# Nanobody mutations at the interface with a VRR-NUC domain-containing protein

The target was a VRR-NUC domain-containing protein from Acetobacteraceae.

Target sequence: MSHEEDRLHTHIWRALQILLPDDVVAWSNENRRNGQREGARRKARGCIAGVPDMQFTHAGRTLYVEIKTPTGTVSKEQRALHKRLKVSGASVAVCRSLDDVISFLSREGISLRGEVMA

Starting nanobody (VHH), numbered sequentially along the chain: DVQLVESGGGLVQPGGSLRLSCAASGRTLNSLDVGWFRQAPGKEREFIGAIPAGDDATYYAVSEKGRFTISRDNSKNTLYLQMNSLRPEDTAVYYCAARPPSGGRFLARNFDYWGQGTLVTVSS

The two are predicted to dock like this:
């Protein structure tokens, strides 16, 4: 995870904290680097590699967003999990900007309650 | 430990303009999520817009579509709301609110510090 990607994630999340409708529940999934001891512990507790960065629940549906910089690549682990999530009935998108997230959420029936001005 | 005092409310004709001020003491506004809310009689508090801690970006409710401008003057520790093209539907008590940046969604129930409010009446 690059500093650029972390900044993009934070920028997008801040906008969502402000603008997401109240009937949407959302959170970020932490994908921080861990030592071997912590990695084994998290695995034993059911943590899965490649979980998308953000998760949304709305009207009984689950949506996932993977955040990438414009040049960032989706890892093999991420691609594998995205496929399984889609087969299970969830919606998953790779988003490279706030506009990408807004477009994805809109297609899924979620409109933000406002807009960002720089 | 944070005190917020709104001022600038009053009676204004439809189409008019008004600027509200929110003077803060105790902490710098730049270190807090800050925003404006309003409450019309018989309605819930409504989000108008906000400036997150340490950020220059502003966020506005869809209903305000370019009529309202929020600004923060860090040198005066004051938050402003410039309201233009006022309509009778904008009649409400306007509140300045703040919270530490680790709070939840930008909903009224998630803000810790509130001013007493300033009444804006838009009437012909």
């Amino acid at each position: 995870m690059s500093h650029e990607e972390d900044r993009l994630h934070t920028h997008i999340w801040r906008a969502l904290q402000i603008l997401l409708p109240d009937d949407v529940v959302a959170w970020s999934n932490e994908n921080r680097r861990n030592g071997q001891r912590e990695g084994a512990r998290r695995k034993a507790r059911g943590c899965i590699a490649g979980v998308p960065d953000m998760q949304f629940t709305h009207a009984g549906r689950t949506l996932y967003v993977e955040i990438k910089t414009p040049t960032g690549t989706v890892s093999k682990e991420q691609r594998a999990l995205h496929k399984r999530l889609k087969v299970s009935g969830a919606s998953v998108a790779v988003c490279r900007s706030l506009d990408d997230v807004i477009s994805f959420l809109s297609r899924e029936g979620i409109s933000l309650r406002g807009e960002v001005m720089a | 430990d944070v005190q917020l005092v709104e001022s600038g409310g009053g009676l204004v004709q439809p189409g008019g303009s008004l600027r509200l001020s929110c003077a803060a003491s105790g902490r710098t506004l730049n270190s807090l999520d800050v925003g404006w809310f309003r409450q019309a009689p018989g309605k819930e508090r409504e989000f108008i817009g906000a400036i997150p801690a340490g950020d220059d970006a502003t966020y506005y409710a869809v209903s305000e579509k370019g009529r309202f401008t929020i600004s923060r003057d860090n040198s005066k520790n004051t938050l402003y709301l410039q309201m233009n093209s006022l309509r009778p539907e904008d009649t409400a008590v306007y509140y300045c609110a703040a919270r530490p940046p680790s709070g939840g969604r930008f909903l009224a129930r998630n803000f810790d510090y509130w001013g007493q409010g300033t009444l804006v009446t838009v009437s012909s």

Every gain, loss or lack of change described here, like every structure, was estimated by computation and not measured.

## CDR2 against the target helix

In trial 1, Pro52Asn in the binder's CDR2 was inferior by the score to the starting design. Proline had rested against target Arg14 and Ile18, whereas the variant could not be placed reliably. A polar amide may be a poor partner for that partly nonpolar patch.

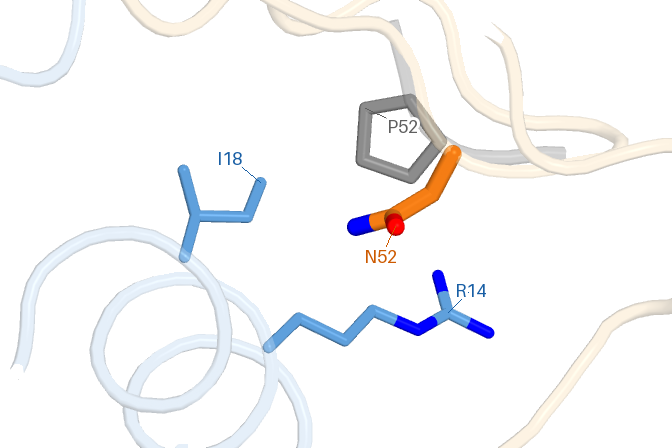
Pro52Asn beside target Arg14 and Ile18, with the old side chain gray, the new one orange and target residues blue. Dashes in these pictures mark polar contacts in a single prediction; some don't hold up in repeat predictions, and the text doesn't count them.

Trial 2 tested Tyr59Phe, also in CDR2, which was far inferior to the start. Tyrosine had covered target Ala15, Ile18, Leu19 and Val116, and removing its hydroxyl left no dependable binding geometry. These nonpolar contacts did not explain so large an effect.

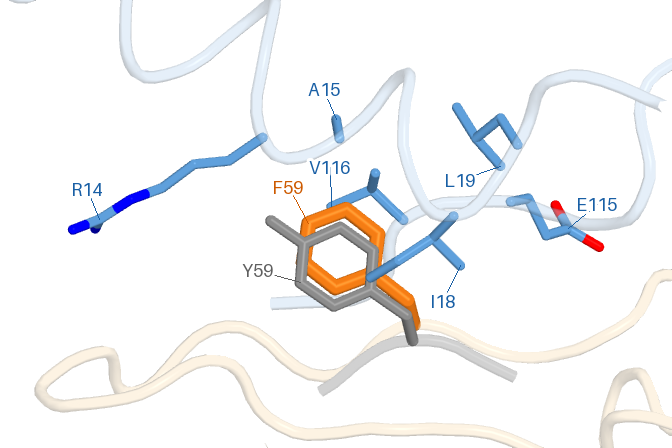
Tyr59Phe with target Ala15, Ile18, Leu19 and Val116.

## CDR3 at the helix end and adjoining loop

Gly104Glu, in trial 3, was superior by the score and became the working design. Glycine had only grazed target Gln17, whereas the backbones of binder Glu104 and Ser102 both formed hydrogen bonds to it. The carboxylate had no evident partner, so the benefit may have come from a change in loop conformation.

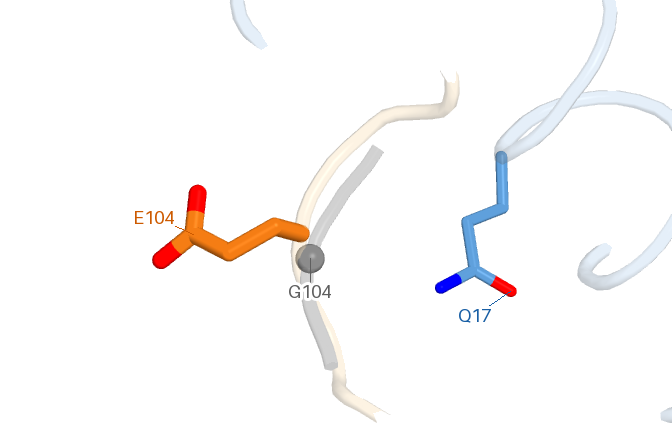
Gly104Glu beside target Gln17.

In trial 4, Phe106Asp was far inferior to the working design. Phenylalanine had packed against target Gln17 and Ile18 while its backbone hydrogen-bonded to target Gln17 and Arg113. The aspartate variant yielded no trustworthy complex, suggesting that a small, charged group could not stand in for the ring.

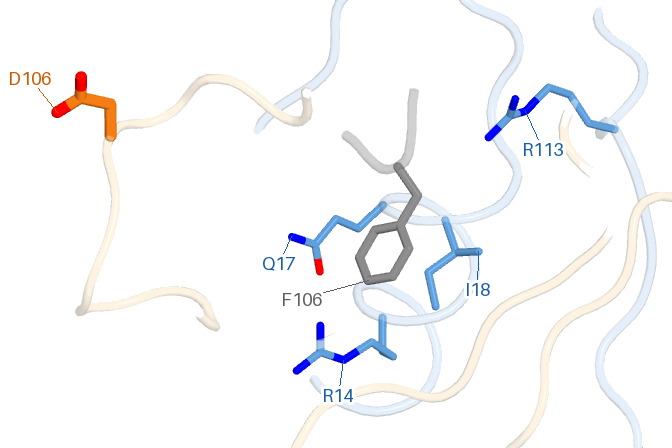
Phe106Asp, laid onto the earlier design's pose, with target Arg14, Gln17, Ile18 and Arg113.

The charge reversal Arg109Glu in trial 5 was inferior by the score. Arginine had formed a salt bridge with target Asp22, but glutamate, probably repelled by that residue, found no stable contact. Binder Leu107 also lost its packing against Asp22, and a hydrogen bond gained between binder Thr58 and the backbone of target Met117 did not compensate.

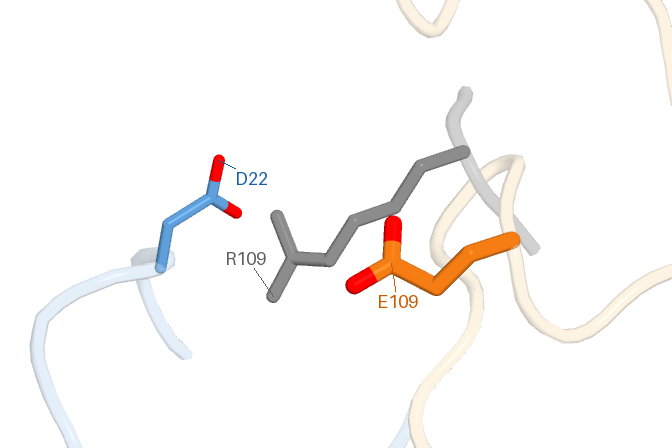
Arg109Glu beside target Asp22.

Trial 6 introduced Arg99Gly, which proved far inferior. Arginine had made only marginal contact with target Gln17, yet the variant's placement was uncertain. Direct contacts did not account for this, although the arginine may have supported the shape of CDR3, which glycine would loosen.

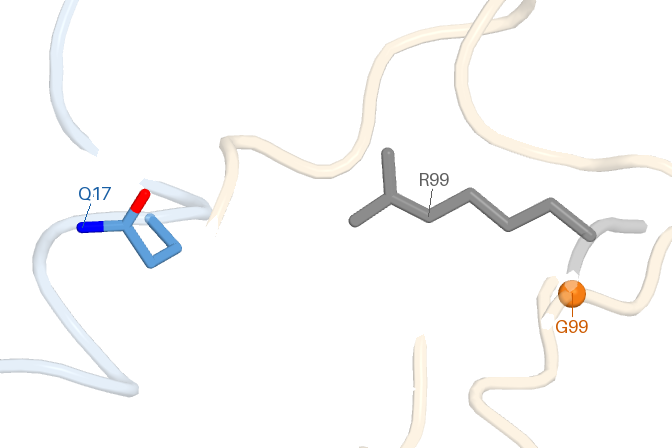
Arg99Gly near target Gln17.

Phe106Met, in trial 7, was far inferior by the score. Methionine kept a hydrophobic side chain where phenylalanine had met target Gln17 and Ile18, but no reliable complex emerged. Together with the aspartate result, this suggested that the site needed the ring's flat, rigid shape as well as its nonpolar character.

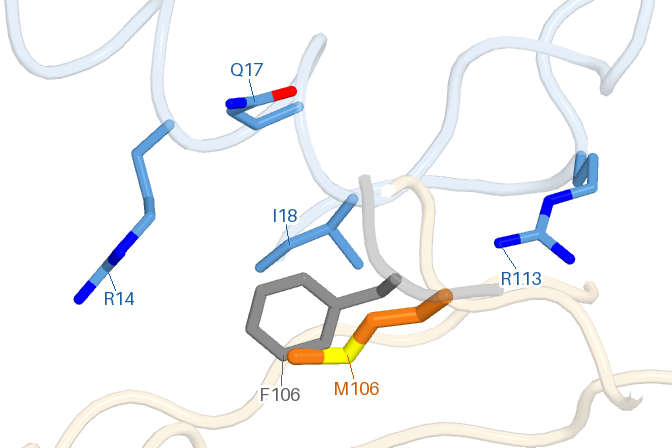
Phe106Met with target Arg14, Gln17, Ile18 and Arg113.

In trial 8, Arg105Asp was far inferior to the working design. Arginine had lain against target Gln17 and Leu20 and hydrogen-bonded to the target backbone at Gln17, Leu20, Pro21 and Val24. The short aspartate side chain cannot donate hydrogen bonds to backbone carbonyls, which may be why the variant had no well-defined position on the target.

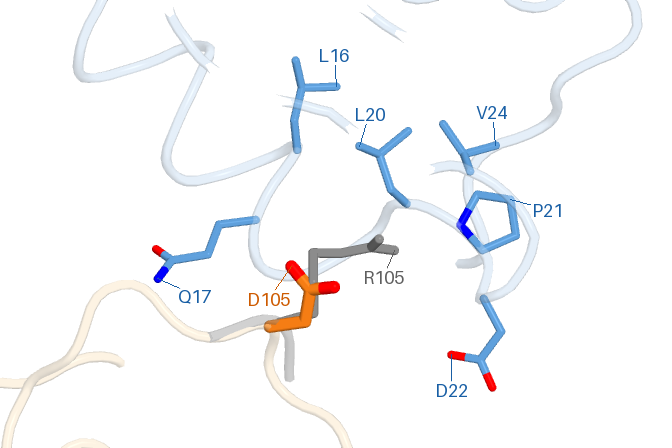
Arg105Asp with target Gln17, Leu20, Pro21 and Val24.

Trial 9 tested Leu107Tyr, which was superior by the score and joined Gly104Glu in the working design. Leucine had simply packed against target Asp22. Tyrosine kept that contact, reached target Arg113 and hydrogen-bonded to the backbone of target Leu20 and Asp22. A longer side chain with a polar tip apparently suited these loops, even though binder Phe47 lost contact with target Ile18.

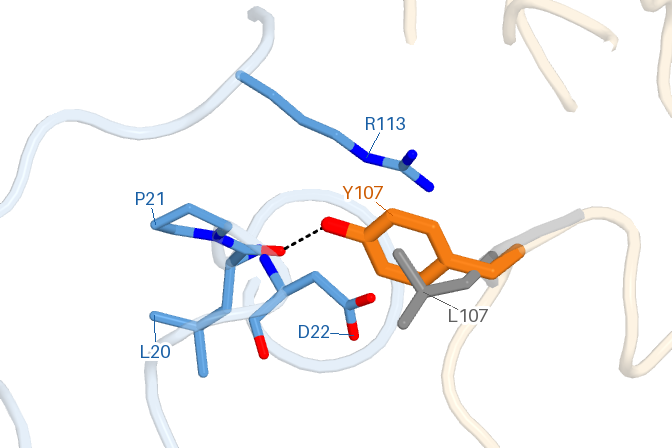
Leu107Tyr with target Leu20, Pro21, Asp22 and Arg113.

## CDR2 around target Arg14 and Ile18

Trial 10 repeated Tyr59Phe on the updated working design, and the result was inferior. Phenylalanine retained tyrosine's packing partners and added target Leu98. Elsewhere, binder Asp33, Phe47 and Asp55 gained contacts, while binder Pro52 left target Arg14, and binder Ser102 and Glu104 lost their hydrogen bonds to target Gln17. Tyrosine was thus preferred in both backgrounds, though the contacts revealed no specific role for its hydroxyl.

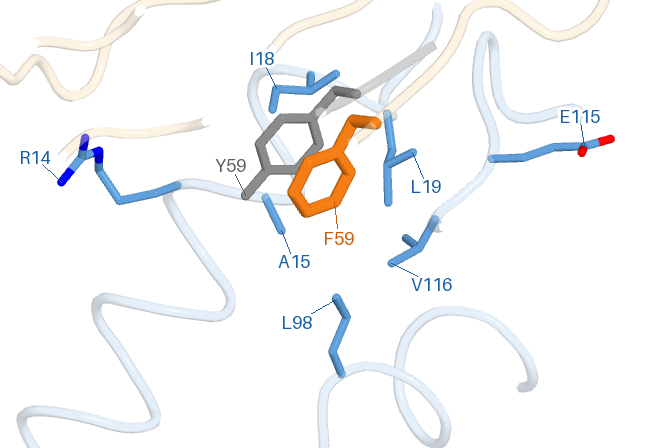
Tyr59Phe with target Ala15, Ile18, Leu19, Leu98 and Val116.

Asp55Glu, in trial 11, was about equivalent by the score and was not kept. Aspartate had only brushed target Arg14, whereas the longer glutamate hydrogen-bonded to target His11. Binder Phe47, Gly103 and Tyr107 gained contacts while binder Pro52, Ser102 and Glu104 lost some, so the changes may have cancelled out.

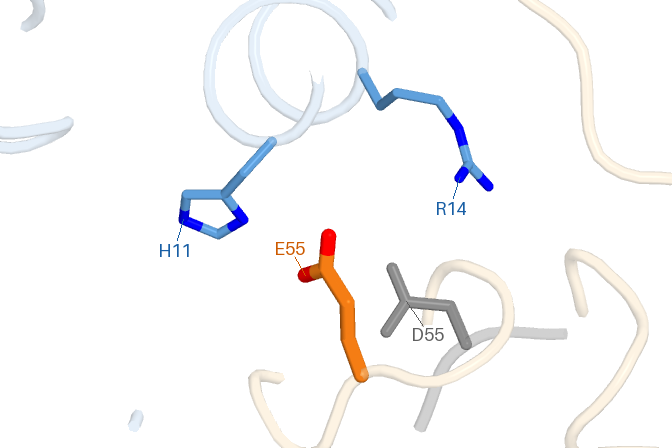
Asp55Glu with target His11 and Arg14.

In trial 12, Pro52Trp was far inferior. Where proline had met target Arg14 and Ile18, tryptophan lay against Arg14 and Gln17 and hydrogen-bonded to the Arg14 backbone. Binder Phe47 exchanged target Arg113 for Ile18, binder Tyr59 lost target Leu19, and binder Ser102 lost its bond to target Gln17. The bulky indole probably disturbed the surrounding fit.

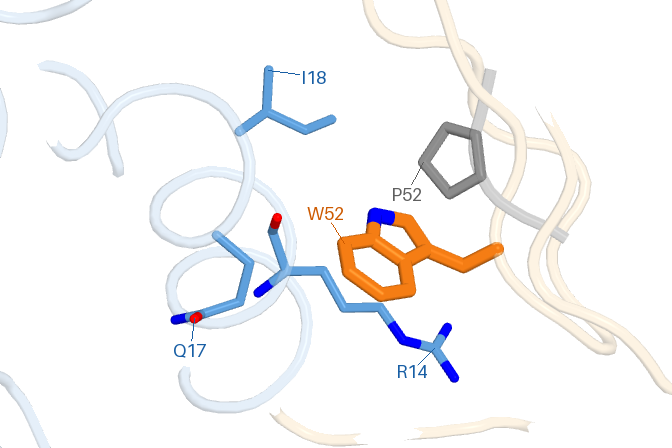
Pro52Trp with target Arg14, Gln17 and Ile18.

Pro52Leu, in trial 13, was superior by the score and was added to the working design. Leucine packed against target Arg14 and Ile18, as proline had, but other contacts shifted. Binder Asp33 formed a salt bridge with target Arg14, binder Phe47 reached target Ile18, and the backbone of binder Gly103 hydrogen-bonded to target Trp13. Meanwhile, target Gln17 lost its bonds to binder Ser102 and Glu104 and its packing with binder Phe106. A flexible aliphatic side chain may have let the binder settle more favorably on the helix.

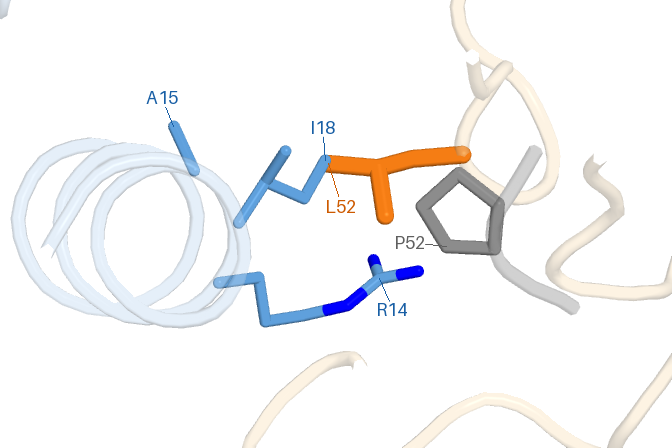
Pro52Leu with target Arg14, Ala15 and Ile18.

## CDR3 and CDR2 along the helix and its flanks

Trial 14 introduced Arg105Asn, which was far inferior to the working design. Arginine had been hydrogen-bonded to the backbone of target Leu20, Pro21 and Val24, and the variant could not be positioned with confidence. Asparagine can donate hydrogen bonds, so this result and the aspartate one pointed to a need for arginine's reach, its positive charge or both.

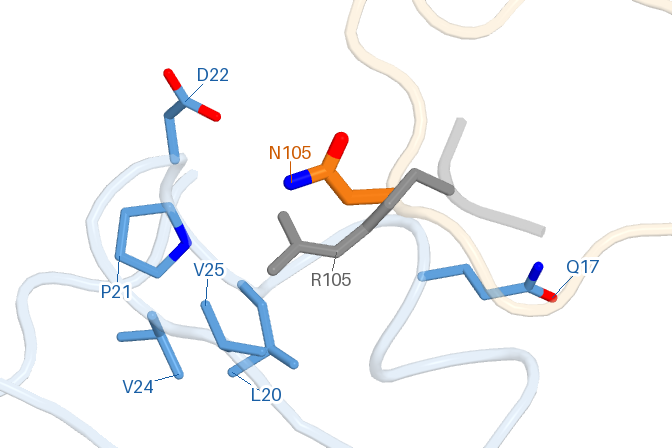
Arg105Asn with target Gln17, Leu20, Pro21 and Val24.

By the score, Leu52Phe in trial 15 was far inferior. The ring still touched target Arg14 and Ile18, and Arg14 gained bonds to binder Ala53 and Asp55 while losing its salt bridge with binder Asp33. Binder Gly103 lost its bond to target Trp13, and binder Tyr59 lost target Leu19. That last loss had also accompanied tryptophan, suggesting that aromatic bulk at position 52 displaced neighboring packing.

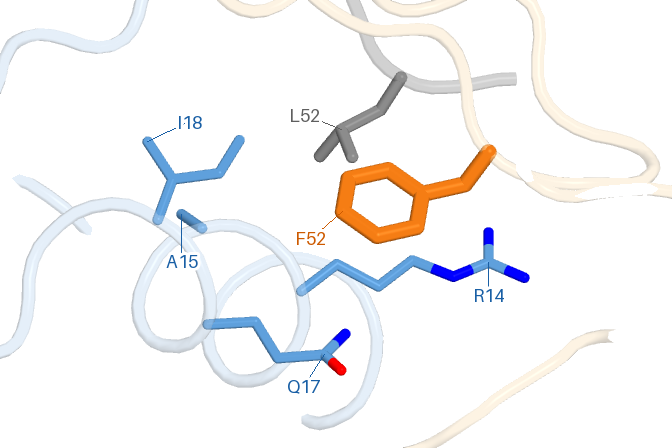
Leu52Phe with target Arg14, Ala15, Gln17 and Ile18.

In trial 16, Gly103Arg was inferior. Arginine preserved glycine's backbone hydrogen bond to target Trp13 and added packing against it, and binder Arg105 gained a hydrogen bond to target Gln17. These added contacts left the decline unexplained.

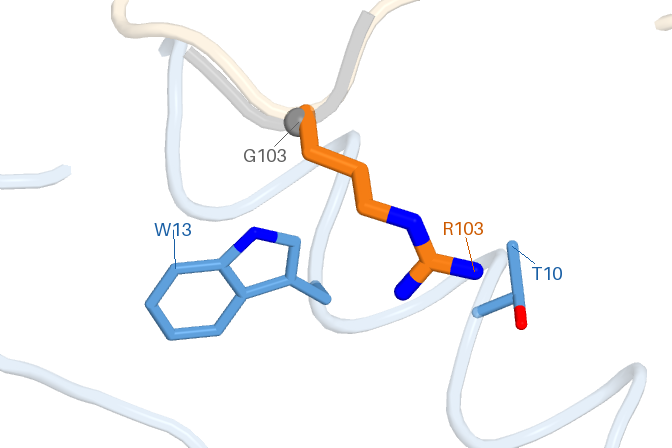
Gly103Arg with target Thr10 and Trp13.

Tyr59Leu, in trial 17, was far inferior by the score. Leucine kept tyrosine's contacts with target Ile18 and Val116 but not those with Ala15 and Leu19. Binder Leu52 also left target Ile18, and hydrogen bonds from binder Thr58 and Val62 to the target backbone were lost at Met117 and Arg113, respectively. The smaller side chain seemed unable to fill the space between the target's helix and strand.

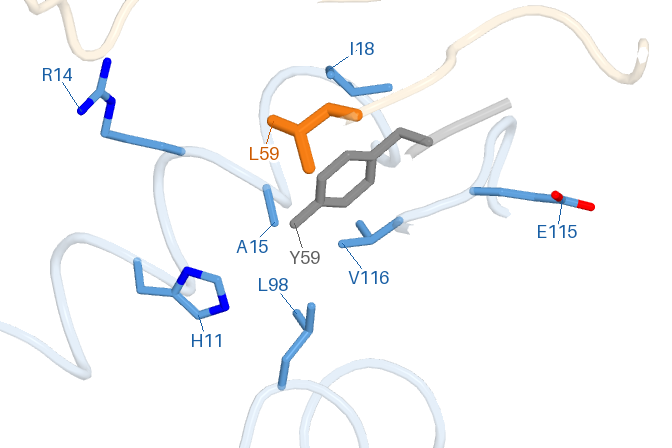
Tyr59Leu with target Ala15, Ile18, Leu98 and Val116.

## The whole interface

The best design carried Pro52Leu+Gly104Glu+Leu107Tyr. It was far superior to the start by the score, and its interface was predicted with confidence.

Final sequence: DVQLVESGGGLVQPGGSLRLSCAASGRTLNSLDVGWFRQAPGKEREFIGAILAGDDATYYAVSEKGRFTISRDNSKNTLYLQMNSLRPEDTAVYYCAARPPSGERFYARNFDYWGQGTLVTVSS

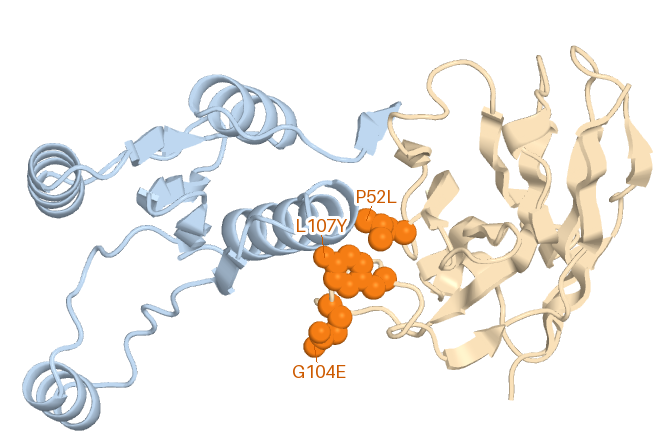
The final complex, with the target pale blue, the binder pale orange and the side chains of Pro52Leu+Gly104Glu+Leu107Tyr as orange spheres.

The predictions favored a binder that surrounded target Ile18 with well-fitted hydrophobic groups: a medium-sized aliphatic residue at binder position 52, tyrosine at 59 and phenylalanine at 106. Alongside these, binder Thr58, Tyr60 and Val62 paired backbone to backbone with target Met117, Glu115 and Arg113, and binder Asp33 formed a salt bridge with target Arg14, although none of those positions was varied.

At the target loop after the helix, the predictions favored long hydrogen-bond donors: binder Arg105 for the backbone of target Leu20, Pro21 and Val24, and binder Tyr107 for target Asp22. In the binder's CDR3, glutamate was also preferred to glycine at 104, arginine to glycine at 99 and arginine to glutamate at 109, though none of these was a principal contact in the final complex.

The predictions disfavored asparagine or aromatic bulk at binder position 52, phenylalanine or leucine at 59, arginine at 103, short polar side chains at 105 and loss of the ring at 106. Several of these mutations added contacts and were still inferior, so overall fit appeared to matter more than any single new interaction.